# Mutations in a nanobody designed against dihydroneopterin aldolase

Target, dihydroneopterin aldolase from Sphingomonadaceae: MPLQLKAAADRRPAAAVEPRRIEMTQKIIVRDIRLAADIGVYAHEIGRLQALTVHVALQVLAQKSDRLADTIDYNVIVAHASALATQRIDLIETFAQRLALACLDHPPVLEVEVQVEKPGALANGMASAQVVMKAL

Starting nanobody (VHH): QVQLVESGGGLVQPGGSLRLSCVASGFTVRDNLMNWFRQAPGKEREFVAGVIRNTDYTYYADSVKGRFTVSRDDAKNTVYLQMNSLKPEDTGVYYCKRLDLERMEQLWGQGTQVTVSS

In silico complex, binder last:
Amino acid sequence: MPLQLKAAADRRPAAAVEPRRIEMTQKIIVRDIRLAADIGVYAHEIGRLQALTVHVALQVLAQKSDRLADTIDYNVIVAHASALATQRIDLIETFAQRLALACLDHPPVLEVEVQVEKPGALANGMASAQVVMKAL
Amino acid sequence: QVQLVESGGGLVQPGGSLRLSCVASGFTVRDNLMNWFRQAPGKEREFVAGVIRNTDYTYYADSVKGRFTVSRDDAKNTVYLQMNSLKPEDTGVYYCKRLDLERMEQLWGQGTQVTVSS
Repeated sequence: MPLQLKAAADRRPAAAVEPRRIEMTQKIIVRDIRLAADIGVYAHEIGRLQALTVHVALQVLAQKSDRLADTIDYNVIVAHASALATQRIDLIETFAQRLALACLDHPPVLEVEVQVEKPGALANGMASAQVVMKAL
Repeated sequence: QVQLVESGGGLVQPGGSLRLSCVASGFTVRDNLMNWFRQAPGKEREFVAGVIRNTDYTYYADSVKGRFTVSRDDAKNTVYLQMNSLKPEDTGVYYCKRLDLERMEQLWGQGTQVTVSS
């Protein structure tokens, strides 16, 4: 069936503006947390505090408000790392695992990446460990 | 055996107060990350408040800041949640949770019902 319109009423509709469809992921990064920890298993490390540099990256639920508590407080992340450093842990891998789990236990957090750098571990170069944990 | 037992829930009018207790046995609360969560009917469980292991550092969901206070009594091996200025939206089952970072394990209590009548 052909559609027939007269000249004065035969105006095509104007093109509609459509909102752009956007997908957003949100990541919070706390870098360069400096700690002194009782860590390492080699003889020269036992009984001495070692410097650690820690970085934490968190993928969080998308927030629609400009409120600190609708995301995670950066100071809570630093406090977790500091508390963990007060106890003996043999390996930087284990330190990273425990910190990642502590951070993941905050409900807006979907994924945690922790990197622990031990600058004094090697005469040349830097040793580090990285852990990624996801909420399932 | 390890256990968490919550108590102190009940029915309260808006603006009222309640104090929840979480008594732990089989482990030391100071050595663990201890949190309070809540779940309203038809909603997912949400974080309320926590205290970081081996510290006095406390932290809170925005919805309860200034109204709720979490605390830990190491001598009684107990975590408390003082809830003031209660609102109907605070209604739900409140759970105490232990996170053991060494074993990568979590333990939930059975929960205590808090009802704030509108």

The site was largely helical, covering target residues from N75 to Q87 and from Q97 to P107, with L68, A69 and M133 also contributing. The binder met it with all three CDR loops and part of its framework. Numbering is sequential along each chain, not by an antibody scheme.

All structures and outcomes were computed predictions rather than laboratory measurements. Each mutant was made from and compared with the incumbent, the best design up to that point.

## K97R

Binder K97, in CDR3, formed a salt bridge with target D105. Relative to the incumbent, K97R made the predicted interaction weaker. Arginine kept the bridge, but binder N35 lost its hydrogen bond to D105, suggesting that the larger charged group disturbed the local geometry.

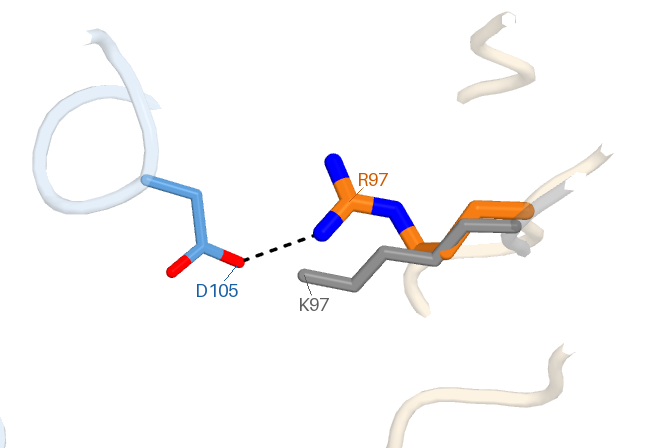
K97R beside target D105, with the old side chain gray, the new one orange and target residues blue. Each close-up shows one of several predicted models, with close polar atoms joined by dashes; the discussion ignores those that don't recur across predictions.

## Y57W

Binder Y57, in CDR2, rested against target A79. The Y57W change hurt predicted binding. Tryptophan still touched A79, so the contacts did not explain the loss.

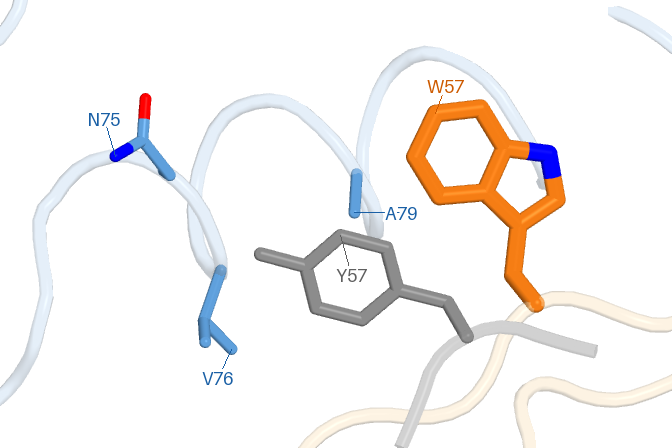
Y57W with target N75, V76 and A79.

## R53E

Binder R53, in CDR2, was hydrogen-bonded to target Q87. After R53E, the binder was predicted to hold on about as tightly as the incumbent, which was retained. Glutamate also bonded to Q87, plausibly because a glutamine amide can both donate and accept hydrogen bonds.

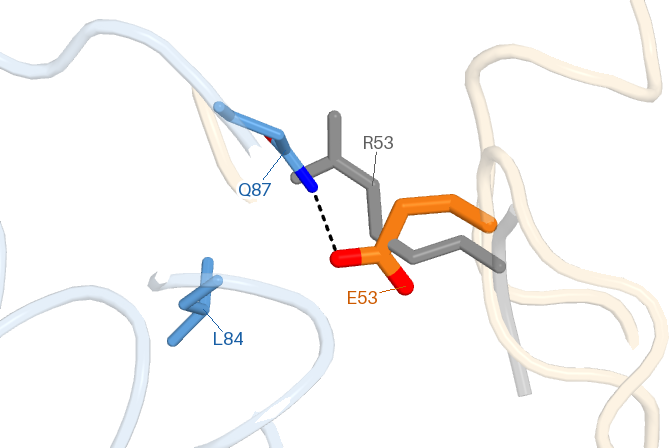
R53E with target L84 and Q87.

## Y59I

Binder Y59, in CDR2, lay against target V76 and H106. With Y59I, the binder was expected to bind far worse. It could not be placed reliably, perhaps because a shorter, branched side chain could not replace the ring.

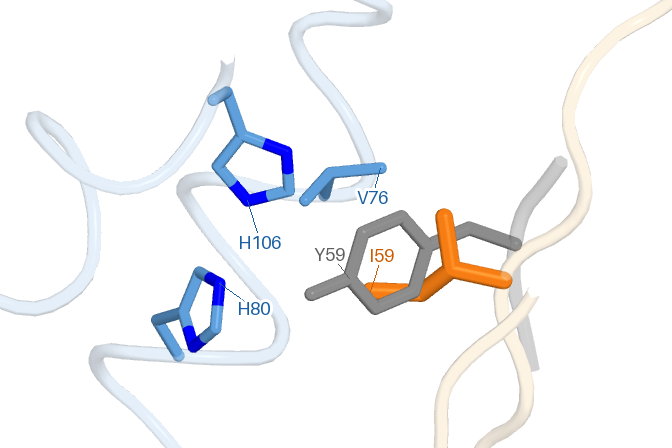
Y59I with target V76, H80 and H106.

## L101D

Binder L101, in CDR3, contacted target R98, L101 and A102. With L101D, the modelled association seemed to deteriorate. Aspartate retained only R98, and binder L33 lost contact with target H80. A carboxylate probably suited this largely nonpolar patch poorly, despite the nearby arginine.

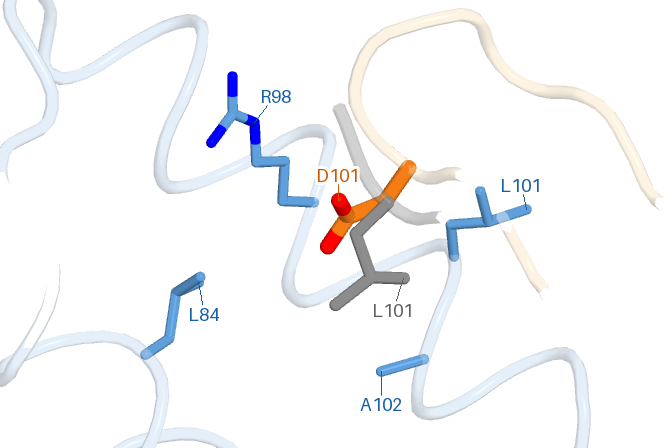
Binder L101D with target L84, R98, L101 and A102.

## N54Q, Y59F and E102K

Binder N54 grazed target Q87, Y59 met target V76 and H106, and E102 touched target R98. Together, N54Q, Y59F and E102K weakened the predicted interaction. All kept their partners, and Q54 engaged Q87 more fully. Lysine beside a positive arginine, or loss of the tyrosine hydroxyl, may have been costly, but neither was isolated.

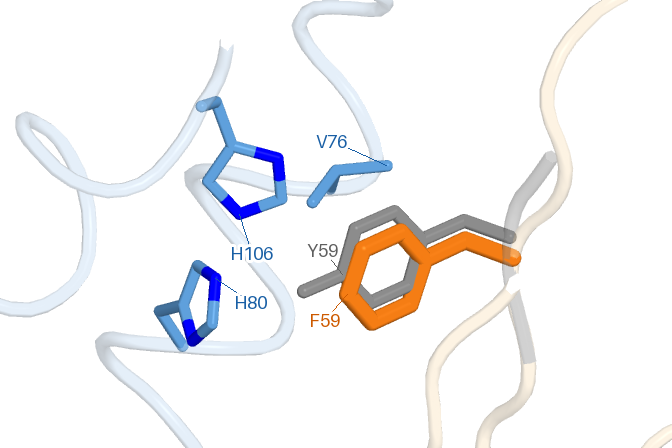
Y59F with target V76, H80 and H106.

## L33G, N54F and Y59R

Binder L33, in CDR1, touched target H80 and A102, while N54 skimmed target Q87 and Y59 contacted target V76 and H106. Combining L33G, N54F and Y59R hurt predicted binding severely. No dependable complex emerged. Losing the leucine and tyrosine surfaces was a plausible cause, although the mutations could not be separated.

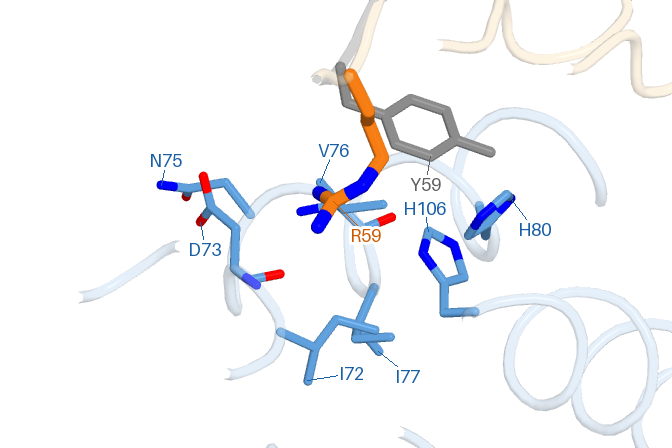
Y59R, overlaid on the earlier design's pose, with target I72, D73, N75, V76, I77, H80 and H106.

## Q106N

Binder Q106, in CDR3, had no consistent target contact. After Q106N, the binder held on more tightly in the prediction, and this mutant became the incumbent. Asparagine brushed target D105, and binder E102 gained a salt bridge with target R98. The benefit may have come indirectly, through a shift in CDR3.

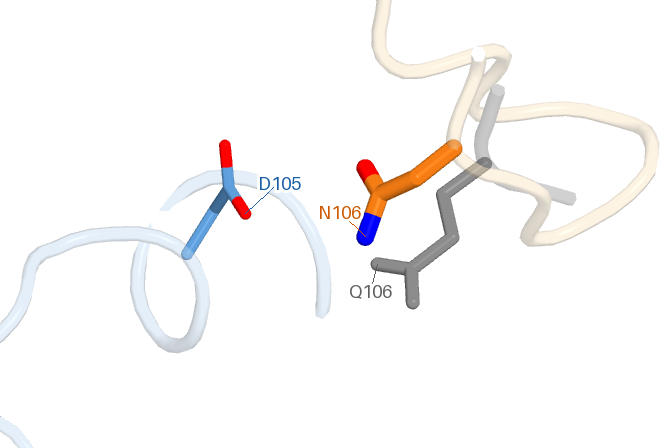
Q106N with target D105.

## T55E

Binder T55, in CDR2, sat against target A83. With T55E, the binder was expected to bind much worse. The contact persisted, but a long, charged side chain probably fitted poorly against the alanine methyl group.

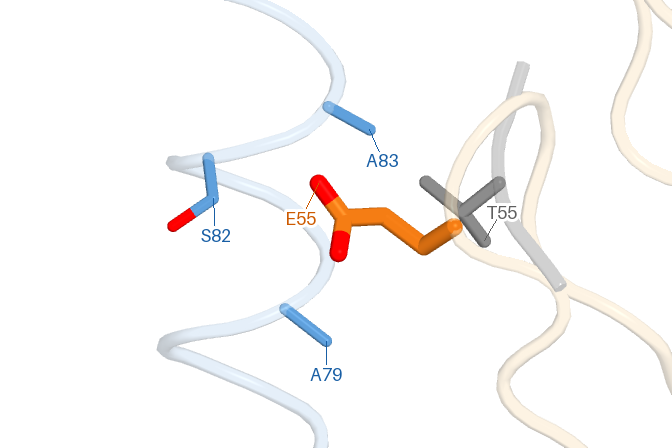
T55E with target A79, S82 and A83.

## Y57L, L99W and L101M

Binder Y57 now touched target V76 and A79. In CDR3, L99 met target L101 and D105, while binder L101 met target R98, L101 and A102. With Y57L, L99W and L101M, the modelled association deteriorated sharply. The binder's position became uncertain. Crowding by tryptophan was one possibility, but any of the mutations could have contributed.

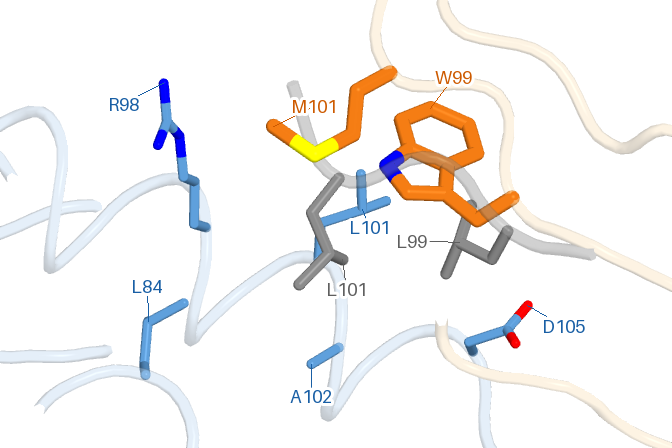
Binder L101M and L99W, overlaid on the earlier design's pose, with target L84, R98, L101, A102 and D105.

## Y59G

Binder Y59 still spanned target V76 and H106. Relative to the incumbent, Y59G made the predicted interaction far weaker. As with isoleucine, no reliable arrangement was found, supporting the inference that the aromatic side chain anchored CDR2.

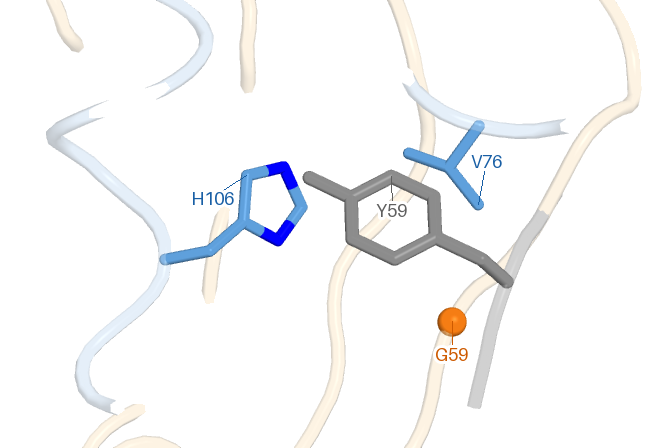
Y59G with target V76 and H106.

## L33I

Binder L33 reached both target H80 and A102. The L33I change helped predicted binding and was carried forward with Q106N. Isoleucine kept both partners, and binder framework residue F37 recovered a contact with target P107 seen in the starting design. Branching nearer the backbone may have seated the binder better while preserving nonpolar character.

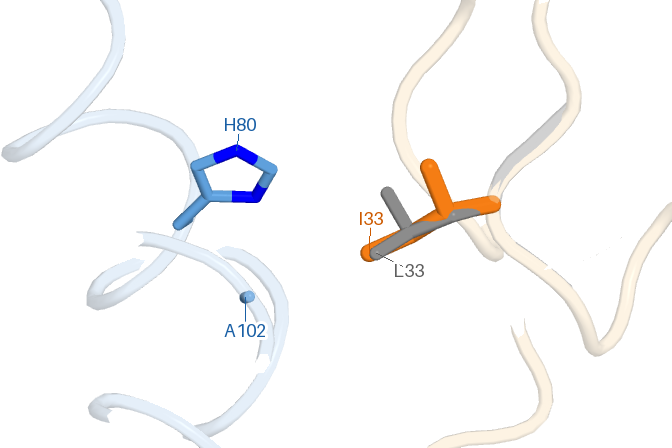
L33I with target H80 and A102.

## L101F

Binder L101 remained against target R98, L101 and A102. After L101F, the binder was predicted to hold on far more loosely than the incumbent. Its placement was unreliable, suggesting that the patch could not accommodate a rigid ring, even a hydrophobic one.

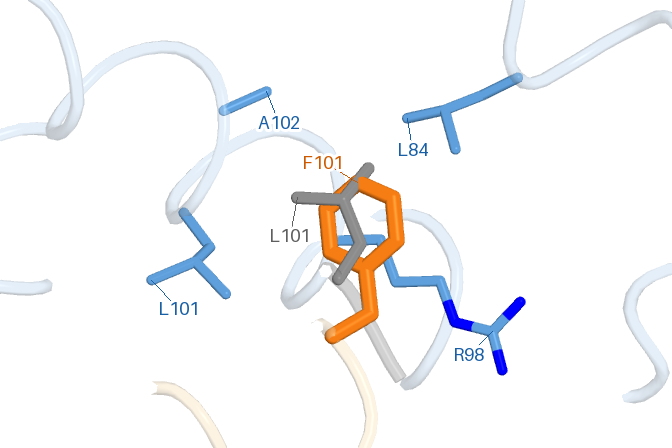
Binder L101F with target L84, R98, L101 and A102.

## D31S, I52V and R53Q

Binder D31, in CDR1, lacked a stable target contact. In CDR2, I52 lay against target A79 and H80, and R53 by now only grazed target A83. With D31S, I52V and R53Q, the binder was expected to bind better, and all three were kept.

S31 remained unengaged, V52 preserved the isoleucine's partners, and Q53 lightly touched target A83, L84 and Q87. Binder I33 lost target H80, and binder E102 lost its salt bridge with target R98. These contacts did not explain the gain, and no single mutation could be credited.

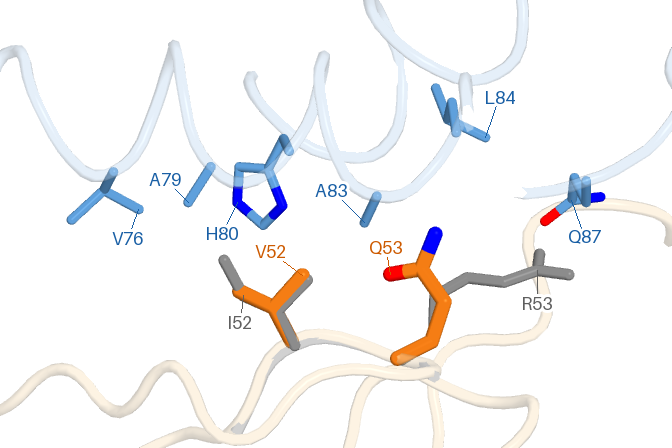
I52V and R53Q with target V76, A79, H80, A83, L84 and Q87.

## L99F, D100G and L101I

Binder L99 contacted target L101 and D105, binder D100 brushed target L101, and binder L101 met target R98, L101 and A102. With L99F, D100G and L101I, the modelled association seemed to deteriorate greatly.

F99 and I101 kept the same partners, but G100 made no consistent contact and binder M104 lost target Q97. Binder N35 regained its hydrogen bond to target D105, and binder E102 its salt bridge with target R98. Poorer shape matching or a more flexible loop may have outweighed those gains.

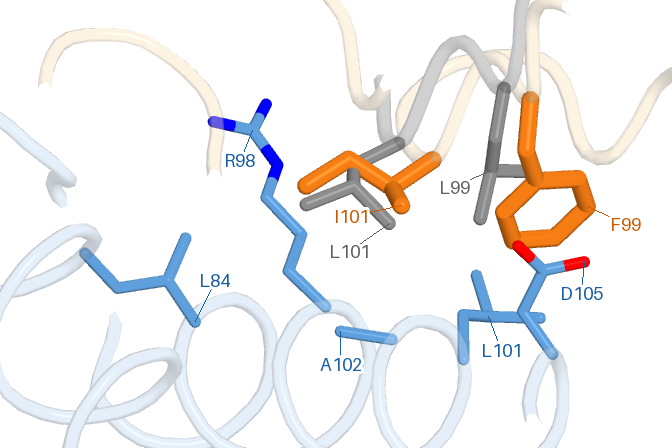
Binder L101I and L99F with target L84, R98, L101, A102 and D105.

## L99H

Binder L99 rested on target L101 and D105. Relative to the incumbent, L99H made the predicted interaction much weaker. The complex could not be modelled with confidence; a polar ring was probably a poor partner for the target leucine.

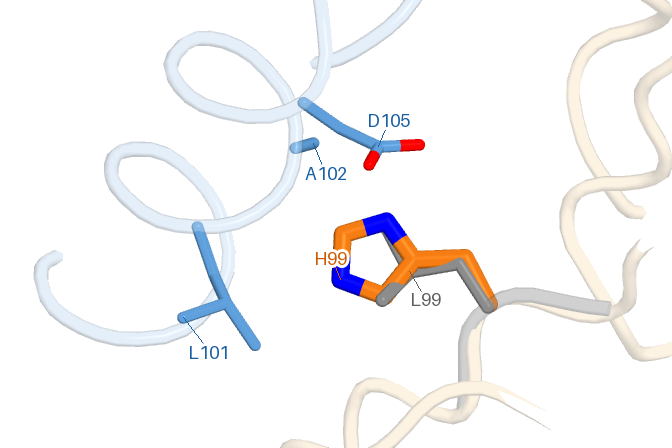
L99H with target L101, A102 and D105.

## The final design and what the target favors

The best design carried D31S, L33I, I52V, R53Q and Q106N. Its interface was modelled with confidence, and its predicted binding was far better than that of the starting design.

Final sequence: QVQLVESGGGLVQPGGSLRLSCVASGFTVRSNIMNWFRQAPGKEREFVAGVVQNTDYTYYADSVKGRFTVSRDDAKNTVYLQMNSLKPEDTGVYYCKRLDLERMENLWGQGTQVTVSS

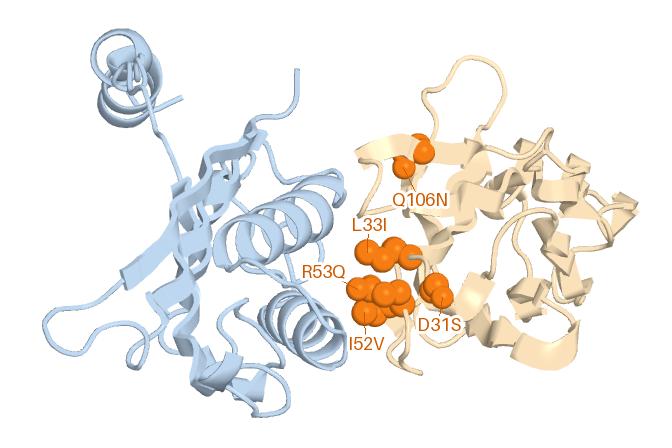
The final complex, with the target pale blue, the binder pale orange and side chains that differ from the start as orange spheres.

The predictions favored a closely fitted, largely nonpolar interface. Its core appeared to be binder Y59 against target V76 and H106, with binder leucines 99 and 101 around target L101. In support, the binder did best with lysine at 97 opposite target D105, tyrosine at 57 over target A79, and small, uncharged threonine at 55 against target A83. Framework F37 and F47 contacted target P107 but were never varied.

The favored mutations were mostly conservative: isoleucine at binder position 33, asparagine at 106, and S31, V52 and Q53 as a group. Position 53 tolerated different polar side chains. The predictions argued against removing the ring at 59, placing acids at 55 or 101, enlarging 57 or 97, and replacing either CDR3 leucine with a ring.